# Antibody Fv swaps against ribonuclease VapC

The target was ribonuclease VapC from an unclassified Methanothrix.

Target sequence: MIVIDTSVLIDALHRKEAALRKIRELEMKGETLCTTQINVLELYKGAYSPSKSEAALEKVKKLLKAFVVLTIDEDACDIFGELSPELRRRGEAIGDFDELIASIALANEAAILSGDSHFRRVPGLKAVLL

Starting Fv, with VH and VL each numbered sequentially: VH: QVQLQESGPGLVAPSQSLSITCTVSGFALSYYAMNWVRQPPGKGLEWLGMIWRRGKTSYNSALKSRLSISKDNSKSQVFLKMNSLHTDDTARYYCARYGFLGMEYWGQGTTLTVSS VL: DIVLTQSPASLSASVGETVTITCRASGNIDQWVAWYQQKQGKSPQLLVYSGKFLLDGVPSRFSGSGSGTQYSLKINSLQPEDFGSYYCQHDDYNFDTFGGGTKLEIK

Predicted complex (target, then binder):
Amino acid sequence: MIVIDTSVLIDALHRKEAALRKIRELEMKGETLCTTQINVLELYKGAYSPSKSEAALEKVKKLLKAFVVLTIDEDACDIFGELSPELRRRGEAIGDFDELIASIALANEAAILSGDSHFRRVPGLKAVLL
Amino acid sequence: QVQLQESGPGLVAPSQSLSITCTVSGFALSYYAMNWVRQPPGKGLEWLGMIWRRGKTSYNSALKSRLSISKDNSKSQVFLKMNSLHTDDTARYYCARYGFLGMEYWGQGTTLTVSS
Amino acid sequence: DIVLTQSPASLSASVGETVTITCRASGNIDQWVAWYQQKQGKSPQLLVYSGKFLLDGVPSRFSGSGSGTQYSLKINSLQPEDFGSYYCQHDDYNFDTFGGGTKLEIK
């Protein structure tokens, strides 16, 4: 399982070749393509900014047809409760949304594909940079 | 190895119902949406409908009243049912896996002939 | 619903020639377009995604182009294995649609 982060999903929505080829490569290797509820929320926020765009929202929905959307479950809550304060104590906080995404990935034993190197600060998370 | 194989009755009389099964292997149906596409002899491809990983369905609007798609994840099978068959429903019927870039995995298709 | 109109419906060409197949959409499809090849008696195979990007293993003599409502598939220096039928396809949230197809035959 691999979680595709918002930065890569945005590139895919804009049909950037590097993102499209990388996601397809992972699919062909047998990886289950995933994202999280947090990533979906970020994409929806983008589709409503500066005002609701029906066309942008339809593209988000079309893109998400190819992904398993992972939810916040009890394991993710426990991991977040431990991870977020620990990163803050180390001065390595990556923000609440990214810490939630990481916690969901860890709860599902998934790697993450992101354009953001901050995910490498998360202990035990396999992070692939795009 | 991803594989898809359609199986169906081959020959059916008009006004009867069609049931075609797509059997898959090499992946779990719980992780992928599946499509049905048909092709009448000597004609083009026509999308019939799809079933999402959680069982939601969408259909070609012109055929929606006659179509039903369902699946059984534990048996790795997707089902196409079509009611009130016409001779115009004579076609090769394909199942295909919905992939990130498009339909990269197709079955060989099965031929349905609707004739008296 | 988006309707795709392909032209020509049929095309005869010789090995070594260059051909162009067009696909016109009834509304803006914004690069959400694919091209499929189908050889006689075989299942369709994806060639081009997002209007212009070749799937791995597709020869560079194929190229896709276009924007908005107008898209083209160009085949340079035709080879014997290129003869068959070609379809454009648009994938929308709740439905897909195919163009009517173009049959490419050896002259």

Every structure and binding outcome here is a prediction, with no affinity measurement behind it.

## VH p.Phe100Trp

With VH p.Phe100Trp, the Fv was expected to be a weaker binder than the parent sequence, the running best, which at this point was the starting Fv. Phe100, in CDR-H3, had rested against a hydrophobic patch of target Leu20, Ile23, Leu33, Leu63, Ala66 and Phe67, with a backbone hydrogen bond to target Glu27. Tryptophan yielded no reliable model of the complex, perhaps because its larger ring system did not fit, and was dropped.

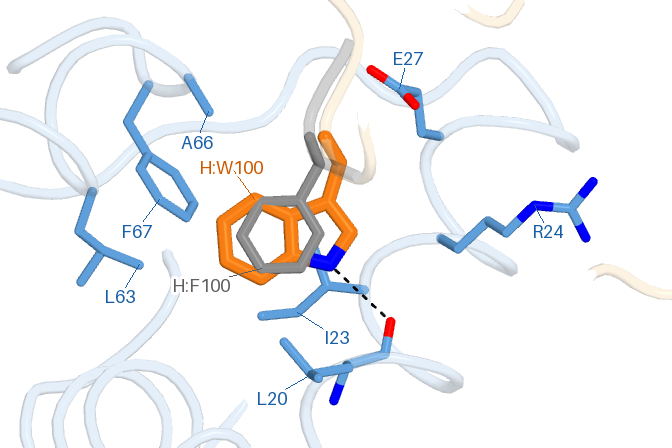
VH p.Phe100Trp near target Leu20, Ile23, Ala66 and Phe67, with the old side chain gray, the new one orange and target residues blue. Throughout, dashed lines are the polar contacts of just the one model drawn; only those that persist from model to model count as bonds in the text.

## VL p.Leu55Trp

VL p.Leu55Trp was expected to make a much weaker binder. Leu55, in CDR-L2, had lain against target Arg24, whose long aliphatic stem can support hydrophobic packing. The tryptophan version could not be placed with confidence, suggesting that this spot was sensitive to side-chain shape. Leucine stayed.

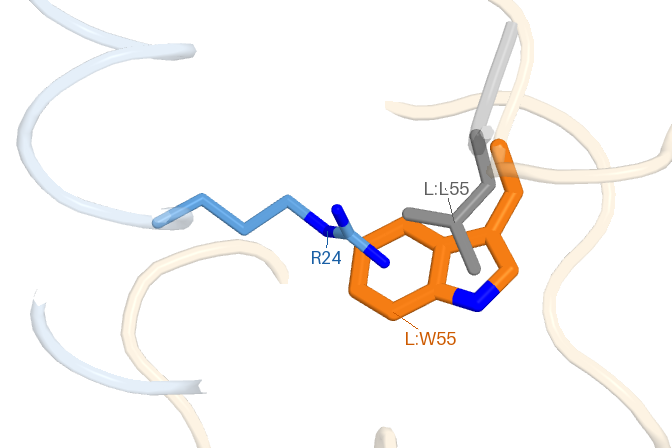
VL p.Leu55Trp beside target Arg24.

## VH p.Leu101Tyr

A much weaker binder was expected from VH p.Leu101Tyr. This CDR-H3 leucine had touched target Leu20 and Arg24, one helical turn apart. With tyrosine the binding geometry became uncertain, possibly because a long, rigid ring could not settle against the helix. The swap was discarded.

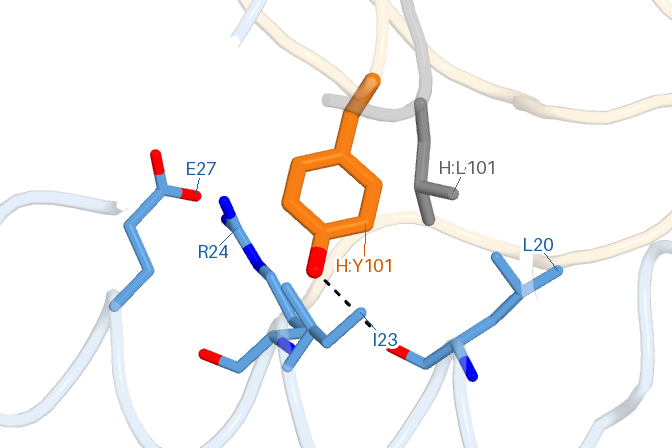
VH p.Leu101Tyr with target Leu20, Ile23, Arg24 and Glu27.

## VH p.Phe100Leu

The design carrying VH p.Phe100Leu was expected to be a stronger binder and became the parent sequence. Leucine kept the packing on target Leu20, Ile23, Ala66 and Phe67 but gave up Leu33 and Leu63, and its backbone hydrogen bond moved from target Glu27 to Arg15. Glu27 now formed a salt bridge with VH Arg97 and a hydrogen bond with VH Tyr32, which also packed against it. Meanwhile, VH Tyr105 lost touch with target Met28, and VL Phe53 with target Leu20.

Read alongside the tryptophan result, this suggested that a smaller hydrophobic residue let the loop seat more favorably, bringing polar partners to Glu27.

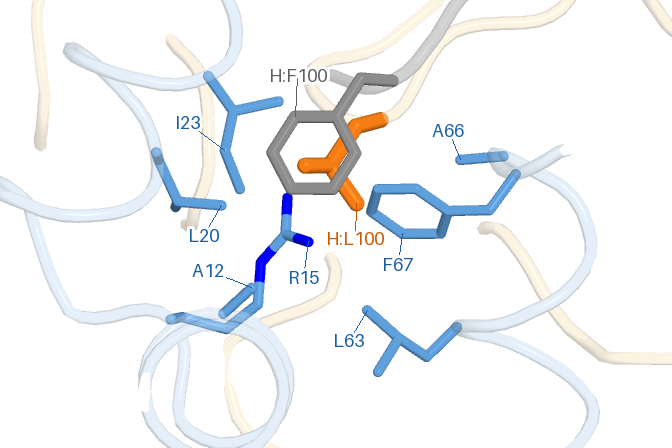
VH p.Phe100Leu among target Arg15, Leu20, Ile23, Ala66 and Phe67.

## VL p.Ser50Lys

VL p.Ser50Lys left the Fv expected to be a far weaker binder. Ser50, in CDR-L2, had hydrogen-bonded to Arg15 in a target loop, and the lysine version produced no dependable complex. A long, positive side chain beside an arginine could bring both crowding and repulsion. Serine was retained.

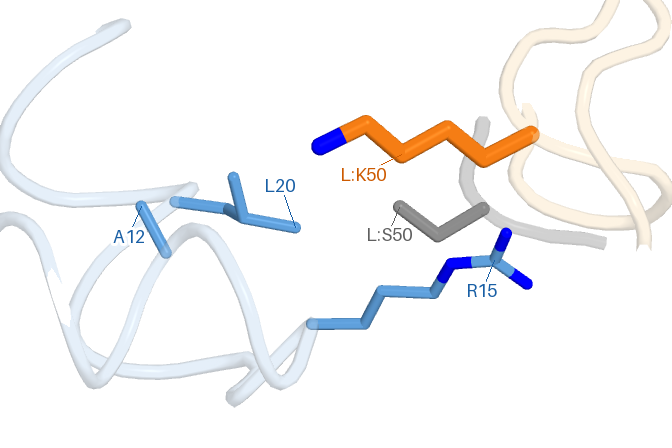
VL p.Ser50Lys near target Ala12, Arg15 and Leu20.

## VL p.Leu55Val

With VL p.Leu55Val, the expectation was a much weaker binder. The parent's leucine packed on target Arg24, whereas valine left the complex too uncertain to interpret. Since a larger and a smaller hydrophobic residue had both fared badly, leucine's particular reach and shape probably mattered, and it stayed.

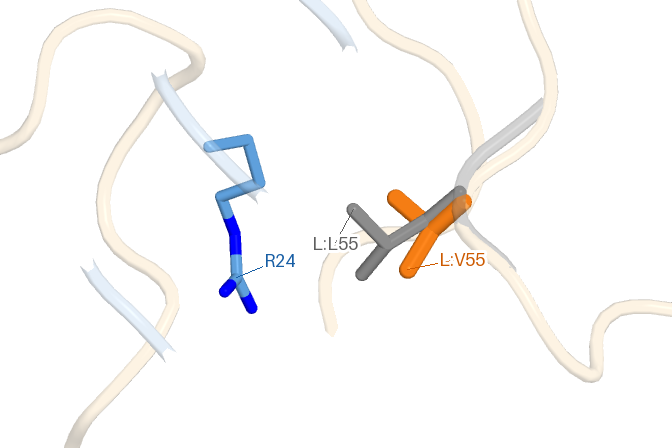
VL p.Leu55Val next to target Arg24.

## VL p.Tyr49Trp

VL p.Tyr49Trp gave a design expected to be a weaker binder. This framework tyrosine had packed on target Leu20, and tryptophan spread further, reaching Glu17 and Arg21 too. However, VH Leu100 lost its contact with target Phe67, while VH Glu104 moved away from the like-charged target Glu27. The broader footprint may have come at the cost of CDR-H3 seating, and the swap was not kept.

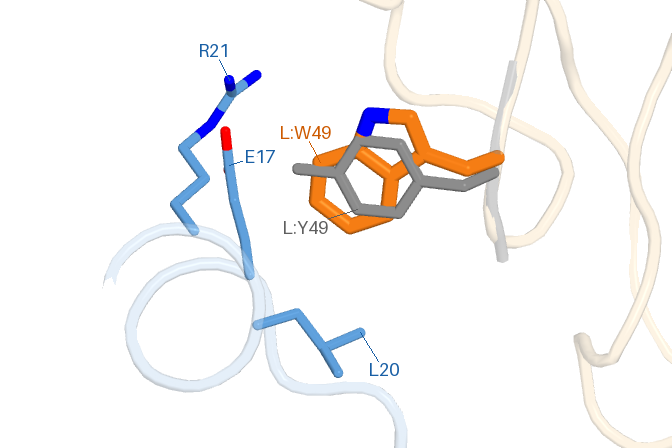
VL p.Tyr49Trp against target Glu17, Leu20 and Arg21.

## VH p.Arg97Lys

The Fv with VH p.Arg97Lys was expected to be a far weaker binder. Lysine preserved this CDR-H3 position's salt bridge to target Glu27, but VH Tyr32 lost both its hydrogen bond and its packing there, and VH Leu100 left target Phe67. Charge alone was apparently insufficient: arginine's flat guanidinium group, with its several donors, may have organized the neighboring residues. Arginine remained.

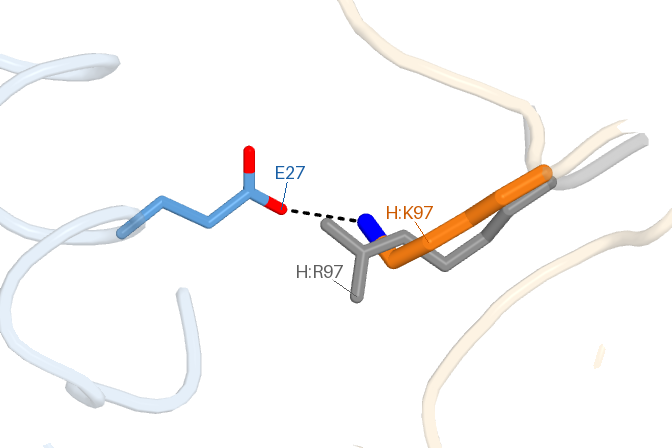
VH p.Arg97Lys facing target Glu27.

## VL p.His90Lys

A weaker binder was the expectation for VL p.His90Lys. His90, in CDR-L3, had only grazed target Lys62, and lysine made no lasting target contact. Elsewhere, VH Glu104 moved away from target Glu27, which should hardly hurt. These contacts did not explain the decline, and the parent sequence stood.

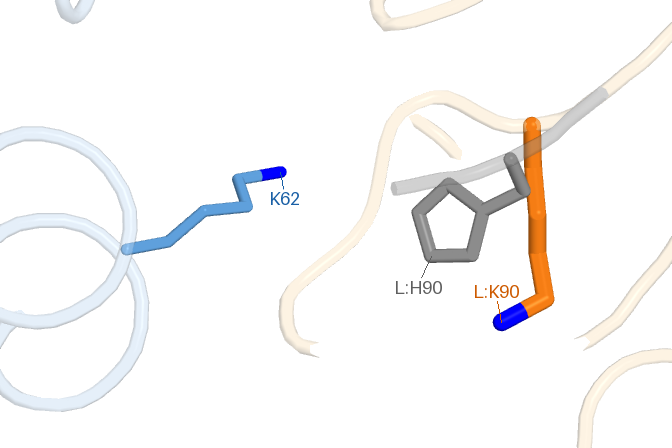
VL p.His90Lys near target Lys62.

## VL p.Tyr93Gly

VL p.Tyr93Gly was expected to yield a weaker binder. The CDR-L3 tyrosine had packed on target Lys61 and Lys62, with a backbone hydrogen bond to Lys65. Glycine kept only that bond. VL Asp92 also lost its backbone bond to target Lys65, and VH Leu100 its contact with target Phe67. Removing the side chain probably cost packing and loosened the loop, so tyrosine stayed.

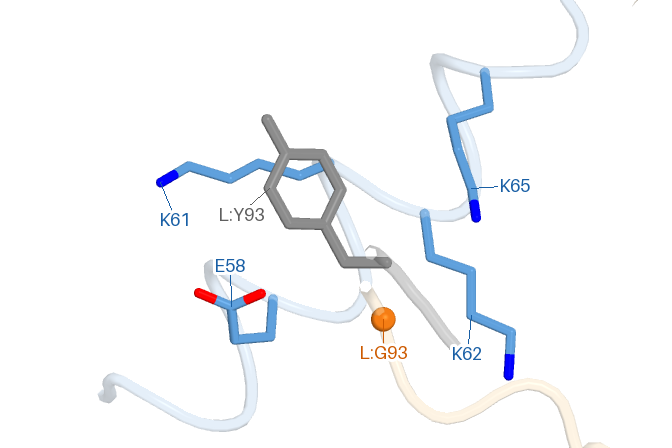
VL p.Tyr93Gly with target Glu58, Lys61, Lys62 and Lys65.

## VL p.Trp32Leu

After VL p.Trp32Leu, the Fv was expected to be a much weaker binder. Trp32, in CDR-L1, had spanned target Arg15, Lys62 and Leu63, and no trustworthy arrangement emerged with leucine. A broad aromatic face suits arginine and lysine side chains, and leucine presumably could not cover the same surface. Tryptophan was kept.

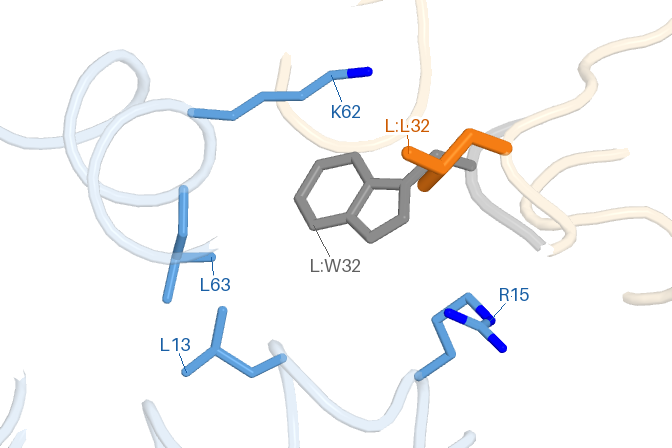
VL p.Trp32Leu among target Leu13, Arg15, Lys62 and Leu63.

## VH p.Tyr31Asn

VH p.Tyr31Asn produced a design expected to be a stronger binder, and it was carried forward. The CDR-H1 tyrosine had packed on target Thr32 and Val68. Asparagine touched both and added a hydrogen bond to Thr32. A short amide pairs readily with a threonine, which may explain the gain.

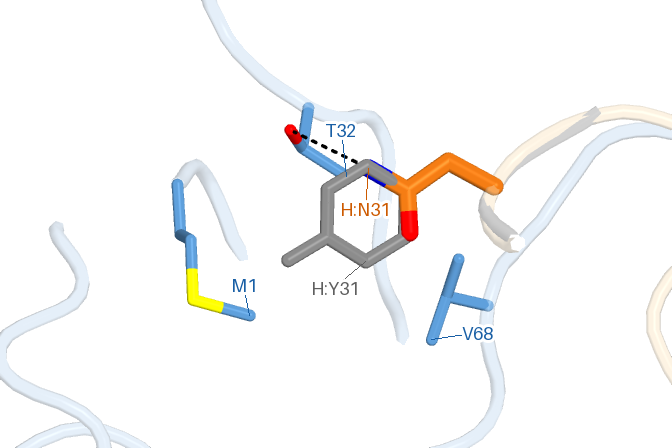
VH p.Tyr31Asn near target Met1, Thr32 and Val68.

## VH p.Ala33Val

With VH p.Ala33Val, the design was expected to be a stronger binder and became the new parent sequence. Both alanine and valine at this CDR-H1 position only brushed target Lys65. VL Tyr93 gained packing on that lysine, while VH Tyr32 stopped packing on target Glu27. Any benefit was probably indirect, and the contacts did not settle its cause.

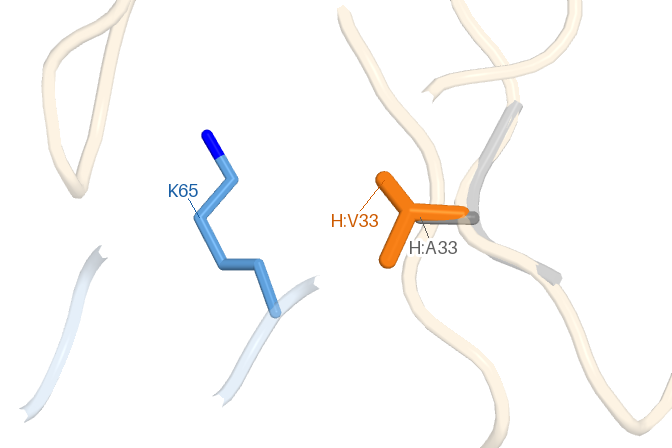
VH p.Ala33Val close to target Lys65.

## VH p.Tyr32Ser

The design with VH p.Tyr32Ser was expected to be a weaker binder. Tyr32, in CDR-H1, had hydrogen-bonded to target Glu27, whereas serine held no steady contact with the target. Both residues carry a hydroxyl, but serine was presumably too short to deliver it. The swap was set aside.

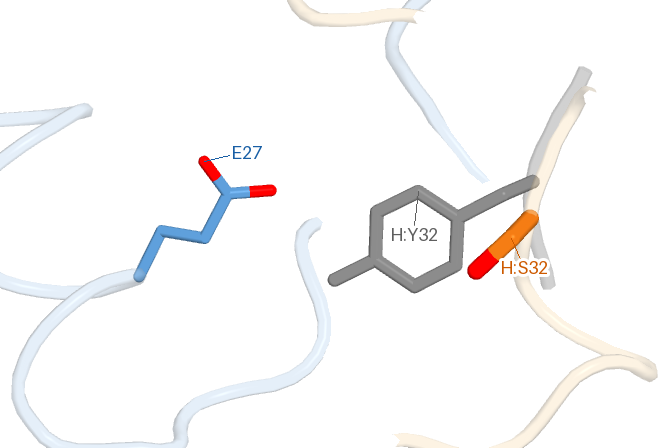
VH p.Tyr32Ser with target Glu27.

## VH p.Tyr98Trp

VH p.Tyr98Trp was expected to be about as strong a binder as the parent sequence. Either CDR-H3 ring packed on target Lys65 and Ala66. New packing joined VH Tyr32 to target Glu27 and VH Val33 to target Lys65, and the VL Asp91 backbone bonded to target Lys62. Against that, VH Asn31, Met50 and Leu100 lost packing on target Thr32, Lys65 and Phe67, respectively. The changes seemed to cancel, and tyrosine stayed.

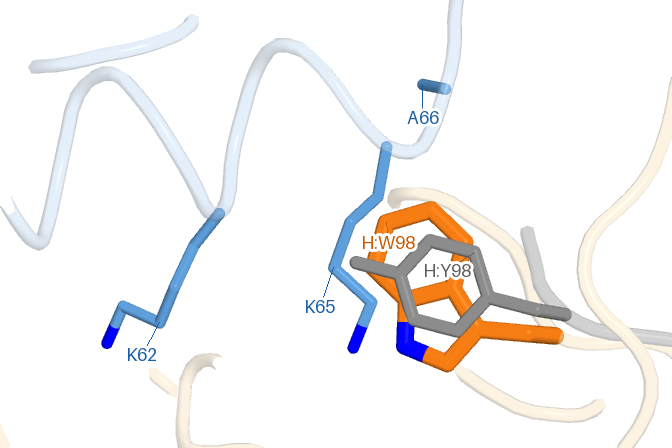
VH p.Tyr98Trp beside target Lys62, Lys65 and Ala66.

## VL p.Tyr93Asn

For VL p.Tyr93Asn, expected binding was essentially unchanged. Asparagine gave up tyrosine's packing and backbone bond with target Lys65, but still packed on Lys61 and added a hydrogen bond to Glu58. Together with the glycine result, this suggested that the position benefited from a side chain, though not necessarily an aromatic one. The swap was not adopted.

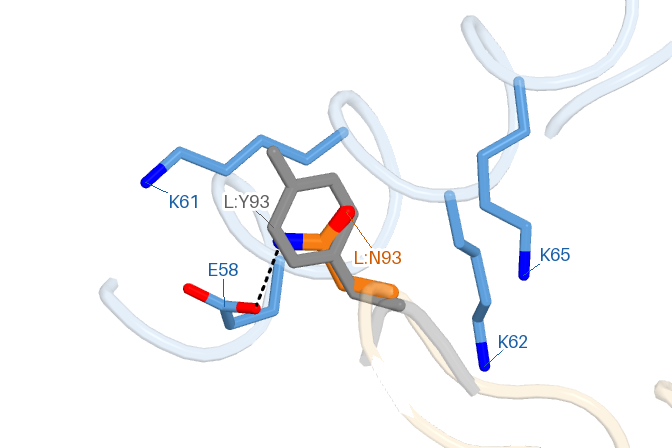
VL p.Tyr93Asn near target Glu58, Lys61, Lys62 and Lys65.

## The resulting Fv

The best design was VH p.Tyr31Asn + p.Ala33Val + p.Phe100Leu, with VL unchanged. It was expected to be a far stronger binder than the starting Fv, and its interface was modelled with confidence. Asn31 still packed on target Thr32 and Val68, although its hydrogen bond did not appear in this last model.

Final sequence: VH: QVQLQESGPGLVAPSQSLSITCTVSGFALSNYVMNWVRQPPGKGLEWLGMIWRRGKTSYNSALKSRLSISKDNSKSQVFLKMNSLHTDDTARYYCARYGLLGMEYWGQGTTLTVSS VL: DIVLTQSPASLSASVGETVTITCRASGNIDQWVAWYQQKQGKSPQLLVYSGKFLLDGVPSRFSGSGSGTQYSLKINSLQPEDFGSYYCQHDDYNFDTFGGGTKLEIK

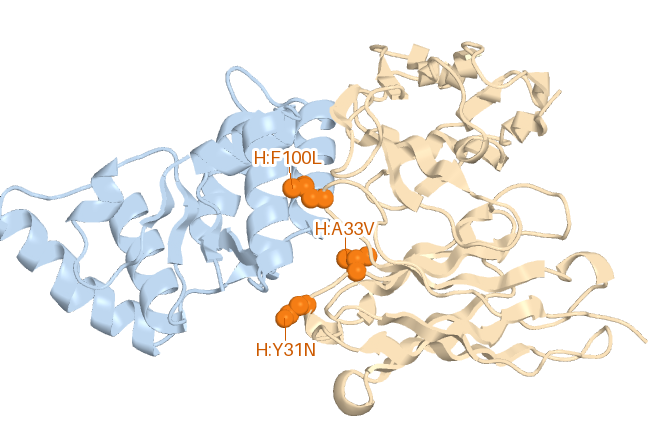
The whole final complex, with the target pale blue, the binder pale orange and side chains that differ from the start as orange spheres.

## What this target wanted from a binder

The predictions favored a medium-sized hydrophobic residue, leucine, at VH 100, against target Leu20, Ile23, Ala66 and Phe67. They favored leucines at VH 101 and VL 55 beside target Arg24, and tryptophan at VL 32 across target Arg15, Lys62 and Leu63.

Among polar partners, they favored VH Arg97 and Tyr32 for target Glu27, the small VL Ser50 for target Arg15, and VH Asn31 near target Thr32. Valine was preferred to alanine at VH 33, while VH 98 accepted tyrosine or tryptophan, and VL 93 tyrosine or asparagine. Salt bridges from VH Glu104 and VL Asp30, Asp56 and Asp91 met the target's basic residues, but no swap tested them.

The predictions argued against larger rings at VH 100, VH 101, VL 49 and VL 55, against lysine at VH 97, VL 50 and VL 90, and against trimming VH Tyr32, VL Trp32 or VL Leu55, or reducing VL 93 to glycine.